# Shaping a nanobody against a DUF2958 protein

The starting design is a 121-residue nanobody, modelled with its three binding loops (CDRs) against a DUF2958 domain-containing protein from Spirochaetota. All structures and outcomes here are computed, and none is measured.

Target: MILLPLEIEEQIPLLYSTENYKPENVSVIIKYFYPCGSATWYVTEYSPADKLFFGFAELLRGEGELGYFSLAELSNFKDKYGIGIERDVNFSGCLLQVILNGKRP

Starting design: EVQLVESGGGLVQAGGFLRLSCELRGSTLSSYGMAWFRQAPGKEREFVAGMILIIEYAEFVKGRFTISRDNAKSTVYLQMSSLKPEDTAIYFCARVRAGSLSVEEDGFKYWGRGTQVTVSS

The predicted pose of the binder on its target:
Amino acid sequence: MILLPLEIEEQIPLLYSTENYKPENVSVIIKYFYPCGSATWYVTEYSPADKLFFGFAELLRGEGELGYFSLAELSNFKDKYGIGIERDVNFSGCLLQVILNGKRP
Amino acid sequence: EVQLVESGGGLVQAGGFLRLSCELRGSTLSSYGMAWFRQAPGKEREFVAGMILIIEYAEFVKGRFTISRDNAKSTVYLQMSSLKPEDTAIYFCARVRAGSLSVEEDGFKYWGRGTQVTVSS
């Protein structure tokens, strides 16, 4: 699947553009997930030049943290069955504070 | 302030076994996104085994090594068996950048100081 369609890319704030905002004022634009586990990535910022996201990533349940991860890393991952990372097309957005409070829409 | 502390290295005869440990200190983070690399003298550091999203092994492992973890202790293990002289190296524990799925050296932000494994013939 296409992880970053152009129309969605255009909606994502540039890297560092939300660094002075409180989490209740920061929008999560994209949710990525691994279909065969609980790993999720919630994206708040993107750099088209570096193809680099910023957001909340949780590879192991309960161990989420804010950080940077690349479009290439997500796109290139395949498990032993050829299953990769997917974009949640039913994700309607949320505030970052919702994620930091422990919810996982 | 993340610190990775390797232990369990040493001198072992060919065909032997060792268990390496890597403790993650300096935060509330567990041992997710962890991998083992090794570097022999004059060679580049190479991926050995990782527990990032799934468990992955380098091809040269061929079932001889097993990676595991104990999240309560924030510790990752590398159980090595059927050791060969070519396994002689400094073994490094590493932790990925938040959210990274890479098994390449540049996907890892934190590195331990390493523990020496020497396999004699």

CDR1 meets the target around Leu59, Leu60 and Glu63, and CDR2 rests on target Tyr34, Phe77 and Asp79. CDR3 places Leu101 among nonpolar side chains and makes polar contacts with target Trp41, Tyr68 and Glu73.

Numbering is sequential along each chain, not by an antibody scheme. Every change is in the nanobody, and each design is compared with the parent sequence, the best so far.

## 1. What does Leu53Tyr + Ile54Tyr + Ser100Asn do?

Leu53 touches target Tyr34 and Phe77, Ile54 touches target Phe77 and Asp79, and Ser100 hydrogen-bonds to target Glu73. Computed binding goes down sharply, and the parent stays. No reliable pose emerges. Neighbouring tyrosines may crowd the surface around Phe77, but the asparagine could also be responsible.

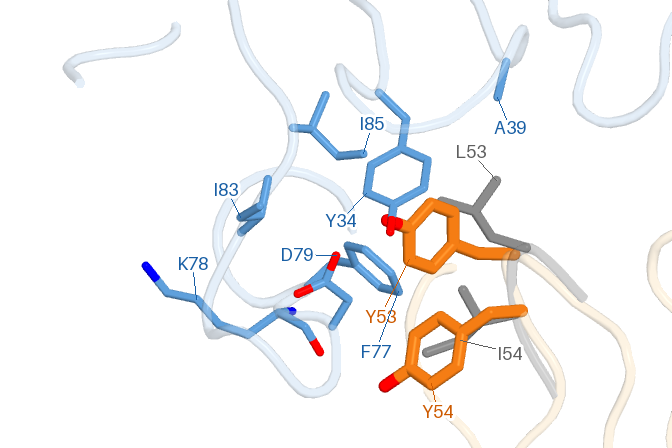
Leu53Tyr + Ile54Tyr laid onto the parent's pose near target Tyr34, Phe77 and Asp79, with old side chains gray, new ones orange and target residues blue. Throughout, dashed lines are the polar contacts of just the one model drawn; a bond that most other predictions lack is treated as absent in the text.

## 2. How does Leu101Arg fare?

Leu101 sits against target Trp41, Leu59, Phe77 and Ile85. Arginine is predicted to destabilize the complex severely and is dropped. The model cannot place this nanobody with confidence, probably because a long, charged side chain is costly to bury among nonpolar groups.

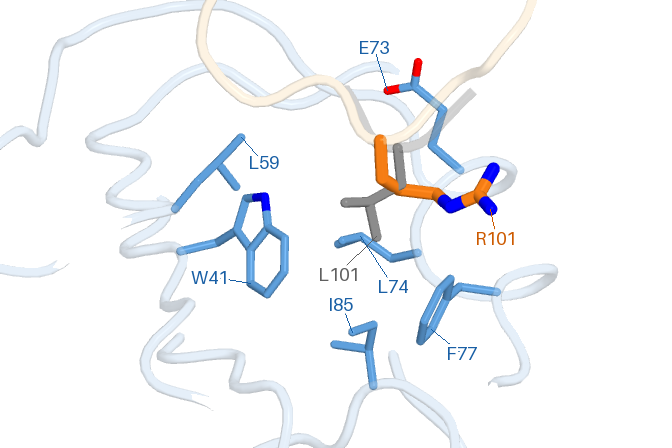
Leu101Arg with target Trp41, Leu59, Phe77 and Ile85.

## 3. What about Leu101Ile?

The same leucine, in the same nonpolar patch, becomes its isomer. Predicted affinity is higher, and this design becomes the parent sequence.

Ile101 keeps leucine's partners, adds target Glu73 and Leu74, and hydrogen-bonds to Glu73 through its backbone. Branching nearer the backbone seems to fit this helix better. The gain comes even though nanobody Tyr32 loses target Leu59 and Glu63, and nanobody Arg97 loses its hydrogen bond to the target's Tyr68 backbone.

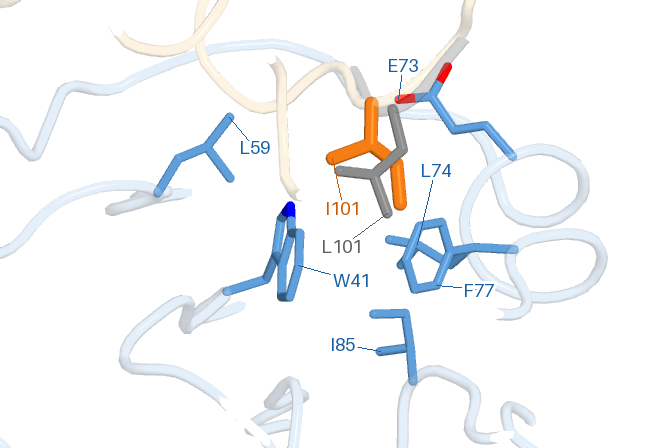
Leu101Ile with target Trp41, Glu73, Leu74 and Phe77.

## 4. What follows from Tyr32Phe?

Tyr32 now leans on target Leu60. Removing its hydroxyl leaves computed binding about level, so the parent stays. Phe32 touches both Leu59 and Leu60 of the target, suggesting that the ring does the useful work.

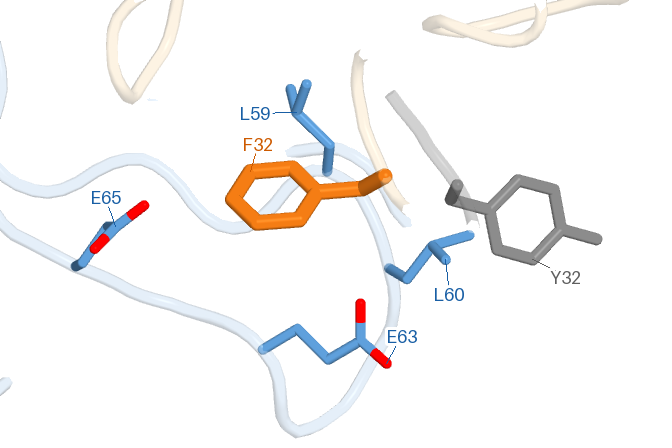
Tyr32Phe with target Leu59, Leu60, Glu63 and Glu65.

## 5. What is the effect of Ser30Thr?

Ser30 hydrogen-bonds to target Glu63 through both backbone and side chain. Predicted affinity hardly moves, and serine is kept. Thr30 rests against Glu63 without those bonds, so they may contribute little, or the packing may compensate.

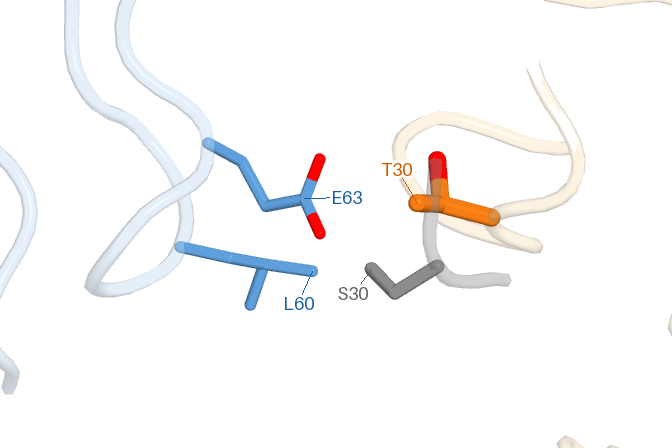
Ser30Thr with target Leu60 and Glu63.

## 6. How does Thr28Asn + Ala98Pro compare?

Thr28 only grazes target Glu63, while Ala98 lies against target Glu65. The design is an equally good predicted binder and is not carried forward. Asn28 has no lasting contact, Pro98 stays on Glu65, and nanobody Arg97 regains its bond to target Tyr68. The loop appears to accommodate proline.

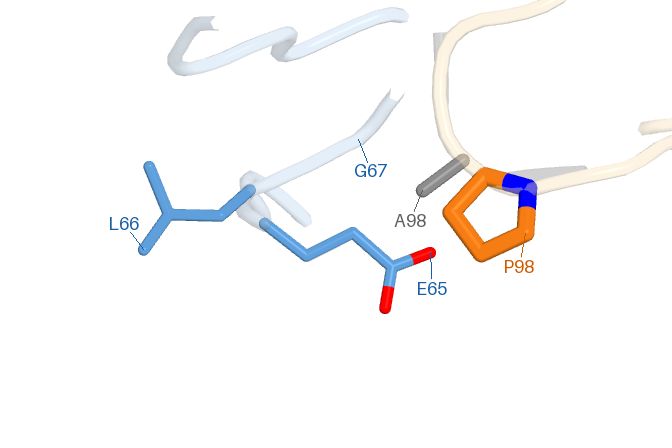
Ala98Pro with target Glu65, Leu66 and Gly67.

## 7. And Ser31Ile + Ala98Pro?

Ser31 has no consistent target partner, and Ala98 again starts against target Glu65. Computed binding goes up, and both changes enter the parent sequence.

Ile31 makes no steady contact either, and Pro98 keeps Glu65. However, nanobody Tyr32 recovers target Leu59 and Glu63, and nanobody Leu53 reaches Leu59. The pair may help by settling the loops. Comparison with design 6 points toward Ile31, though that design also alters position 28.

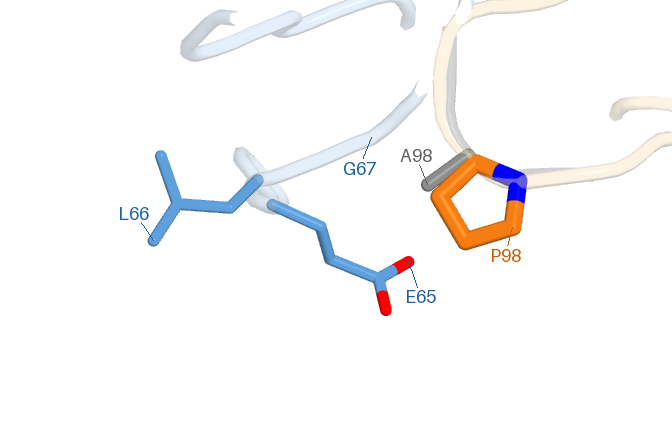
Ala98Pro beside target Glu65, Leu66 and Gly67.

## 8. What comes of Tyr32Asp + Leu53Phe + Glu56Gln?

Tyr32 covers target Leu59, Leu60 and Glu63, Leu53 touches target Tyr34, Leu59 and Phe77, and Glu56 has no steady partner. This is a much poorer predicted binder and is set aside.

Asp32 retains only Leu60, Phe53 adds target Ala39, and Gln56 brushes Phe77. Nanobody Arg95 gains a salt bridge to target Glu65, but the nanobody's Ile54, Gly99 and Ile101 lose target Tyr34, Trp41 and Ile85, respectively. An acid near Glu63 may be repelled, or the bulkier Phe53 may shift the interface.

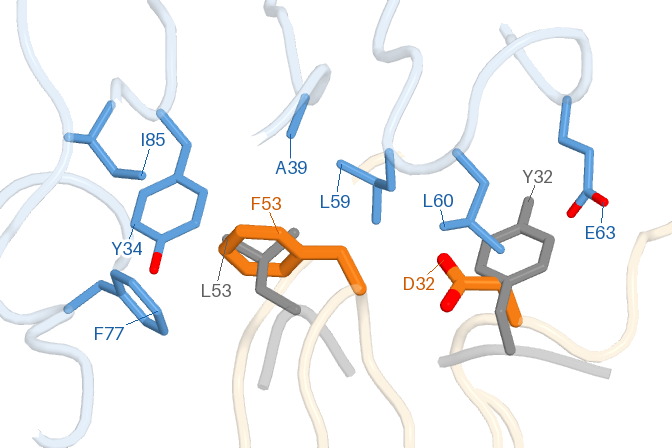
Leu53Phe + Tyr32Asp with target Tyr34, Leu59, Leu60, Glu63 and Phe77.

## 9. Where does Ile31Leu + Pro98Ala + Ile101Leu lead?

Ile31 has no steady contact, Pro98 touches target Glu65, and Ile101 joins the nonpolar patch to target Glu73 and Leu74. Predicted affinity is far lower, and the parent stands.

Leu31 also lacks a partner, and Ala98 keeps Glu65, but Leu101 gives up Glu73 and Leu74. Nanobody Leu53 loses target Leu59, and nanobody Ile54 loses the contact it has in the parent with target Tyr34. The loosening seems to spread beyond the changed residues.

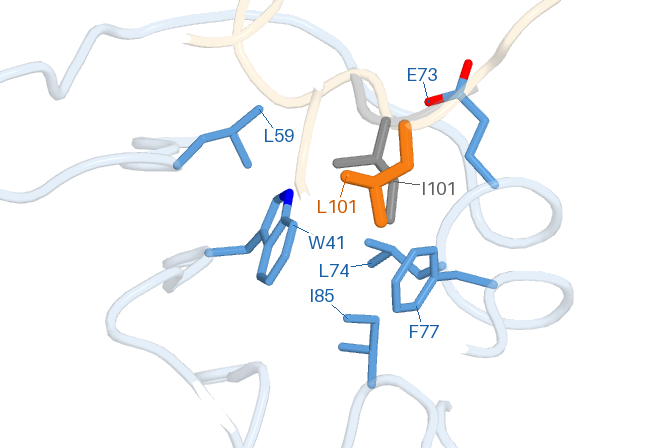
Ile101Leu with target Trp41, Glu73, Leu74 and Phe77.

## 10. What happens with Ile31Ser + Val96Ile + Ile101Leu?

Val96 just brushes target Leu59, Ile31 has no regular partner, and Ile101 spans the patch and the adjoining helix. The combination is predicted to destabilize the complex and is discarded.

Neither Ser31 nor Ile96 holds a contact. Leu101 keeps only target Trp41, Phe77 and Ile85, and CDR2 sheds the same contacts as in design 9. Leucine at 101 is a likely contributor, given design 3.

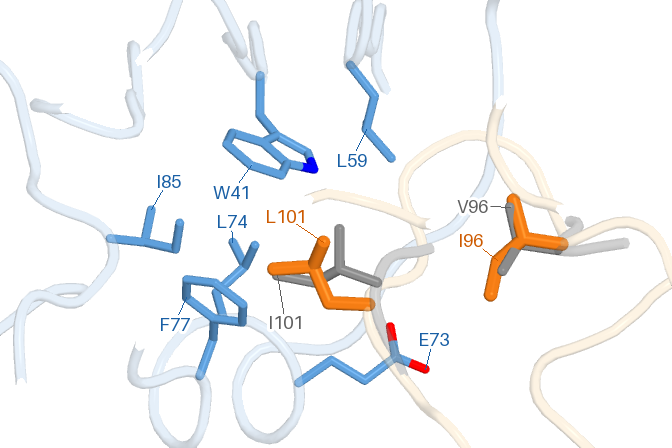
Ile101Leu + Val96Ile with target Trp41, Leu59, Glu73 and Phe77.

## 11. How does Leu29Ser + Ser30Thr turn out?

Leu29 skims target Glu63 and Glu65, while Ser30 touches and hydrogen-bonds to Glu63. Computed binding is essentially unchanged, as is the parent. Ser29 has no steady contact, and Thr30 bonds to Glu63 and touches target Leu60. This edge of the interface appears tolerant.

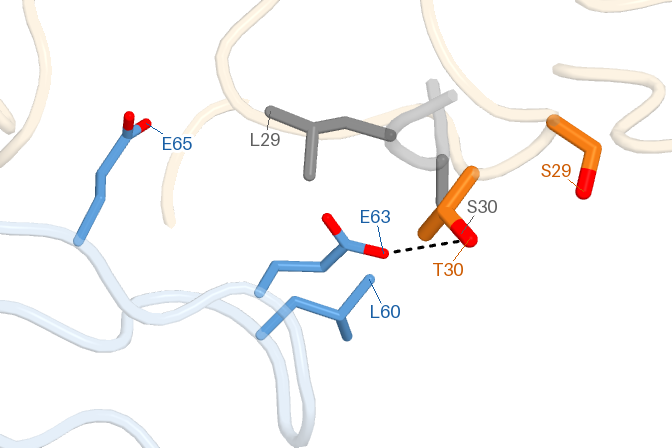
Ser30Thr + Leu29Ser with target Leu60, Glu63 and Glu65.

## 12. What does Pro98Ala + Ile101Leu show?

Pro98 lies on target Glu65, and Ile101 reaches from the patch to target Glu73 and Leu74. Restoring both starting residues gives a poorer predicted binder, so the parent is kept.

Ala98 holds Glu65, but Leu101 again loses Glu73 and Leu74, and nanobody Ile54 leaves target Tyr34. Design 9 differs only in having Leu31 and falls further. Isoleucine therefore seems preferable to leucine at 31, although direct contacts do not explain why.

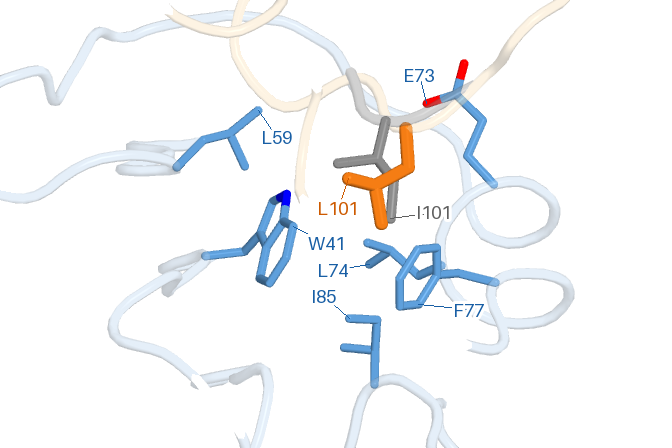
Ile101Leu among target Trp41, Leu59, Glu73 and Leu74.

## 13. What results from Leu29Ser + Tyr32Phe + Ile101Pro?

Leu29 grazes target Glu63 and Glu65, Tyr32 covers target Leu59, Leu60 and Glu63, and Ile101 occupies the patch. The changes are predicted to stabilize the complex, making this the new parent sequence.

Ser29 skims Glu63, and Phe32 keeps tyrosine's packing. Pro101 touches target Trp41, Glu73, Leu74, Phe77 and Ile85, but loses Leu59 and the backbone hydrogen bond, having no amide hydrogen to donate. Nanobody Leu53 gains Trp41, while nanobody Asp106 comes near the like-charged Glu73.

Proline may hold the loop in a fitting shape. The other changes look neutral in designs 4 and 11, but proline is not tested alone, so the credit stays shared.

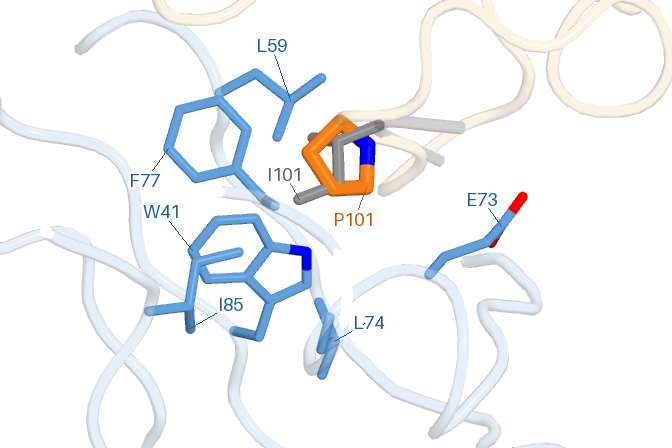
Ile101Pro with target Trp41, Glu73, Leu74, Phe77 and Ile85.

## 14. What difference does Ser29Ala + Gly107Ser make?

Ser29 and Gly107 only brush target Glu63 and Glu73, respectively. Computed binding goes down, and neither change is kept.

Ala29 has no steady partner, and Ser107 still grazes Glu73. Nanobody Arg95 pairs with target Glu65 and nanobody Asp106 moves away from Glu73, yet the nanobody's Pro101 and Ile54 lose target Trp41 and Tyr34. Replacing glycine may reshape CDR3, with the lost packing outweighing the improved charge contacts.

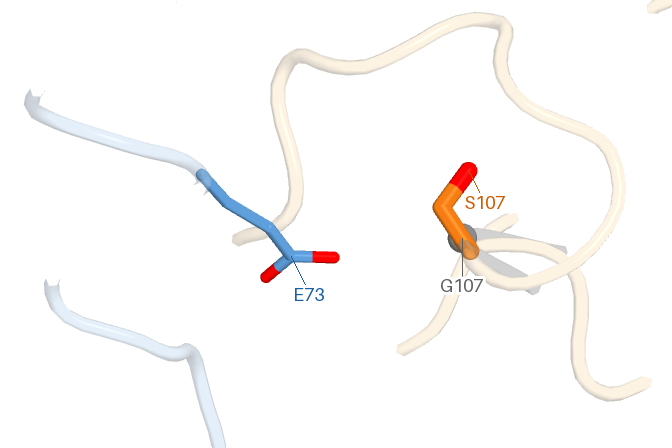
Gly107Ser with target Glu73.

## 15. How does Ser29His + Leu53Thr + Pro98Lys perform?

Ser29 skims target Glu63, Leu53 nestles among target Tyr34, Trp41, Leu59 and Phe77, and Pro98 touches target Glu65. Predicted affinity is much lower, leaving the parent in place. There is no dependable pose to inspect. Threonine may be too small and polar for Leu53's site, though the other changes could matter as much.

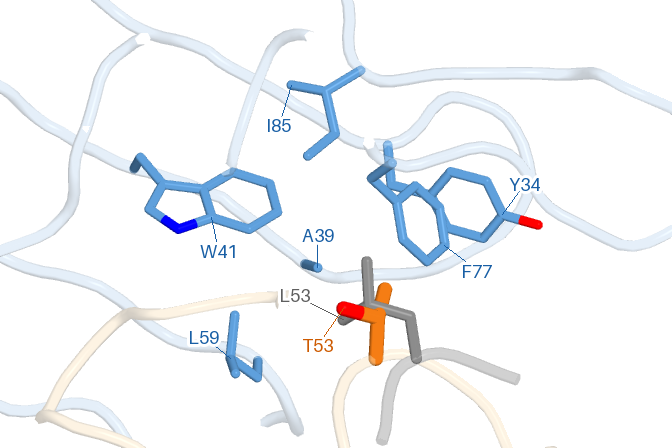
Leu53Thr with target Tyr34, Trp41, Leu59 and Phe77.

## 16. What does Ile54Tyr + Ser100His bring?

Ile54 contacts target Tyr34, Phe77 and Asp79, and Ser100 hydrogen-bonds to target Glu73. The pair is predicted to destabilize the complex greatly and is dropped. The pose is again uncertain. Like design 1, this enlarges both 54 and 100, so either site may be short of room.

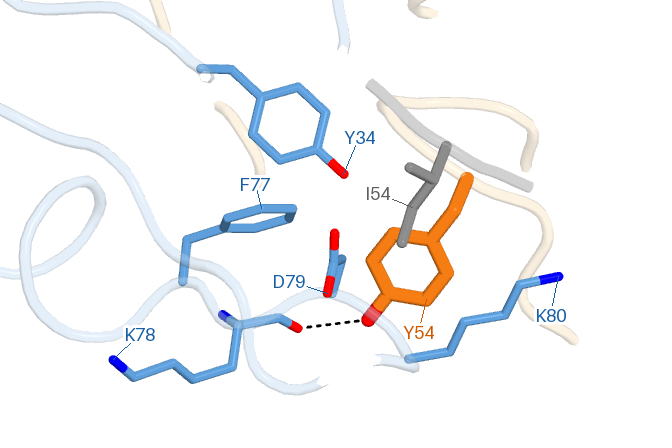
Ile54Tyr with target Tyr34, Phe77 and Asp79.

## What the predictions favor

Design 13 is the best overall, a far better predicted binder than the start, with a confidently modelled interface. It carries Leu29Ser + Ser31Ile + Tyr32Phe + Ala98Pro + Leu101Pro.

Final design: EVQLVESGGGLVQAGGFLRLSCELRGSTSSIFGMAWFRQAPGKEREFVAGMILIIEYAEFVKGRFTISRDNAKSTVYLQMSSLKPEDTAIYFCARVRPGSPSVEEDGFKYWGRGTQVTVSS

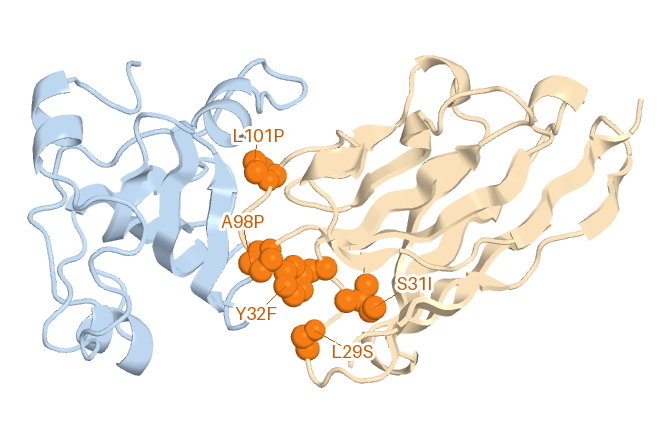
The final complex, with the target pale blue, the nanobody pale orange and side chains that differ from the start as orange spheres.

The predictions favor a compact, nonpolar residue at nanobody position 101, facing target Trp41, Leu74, Phe77 and Ile85. Isoleucine outperforms leucine, and the best design has proline. They also favor keeping aliphatic Leu53 and Ile54 against target Tyr34 and Phe77, and an aromatic ring at 32 over target Leu59 and Leu60. Ile31 and Pro98 help as a pair, perhaps through loop shape.

Around this packing, the best design keeps polar links from Arg97 and Ser100 to target Glu73, from the Gly99 backbone to target Trp41, and from Ser30 to target Glu63. Threonine also serves at 30.

The clearest thing to avoid is arginine at 101. Bulkier residues at 53, 54 or 100, threonine at 53, aspartate at 32 and serine at 107 also accompany lower predicted affinity, though only in combination with other changes.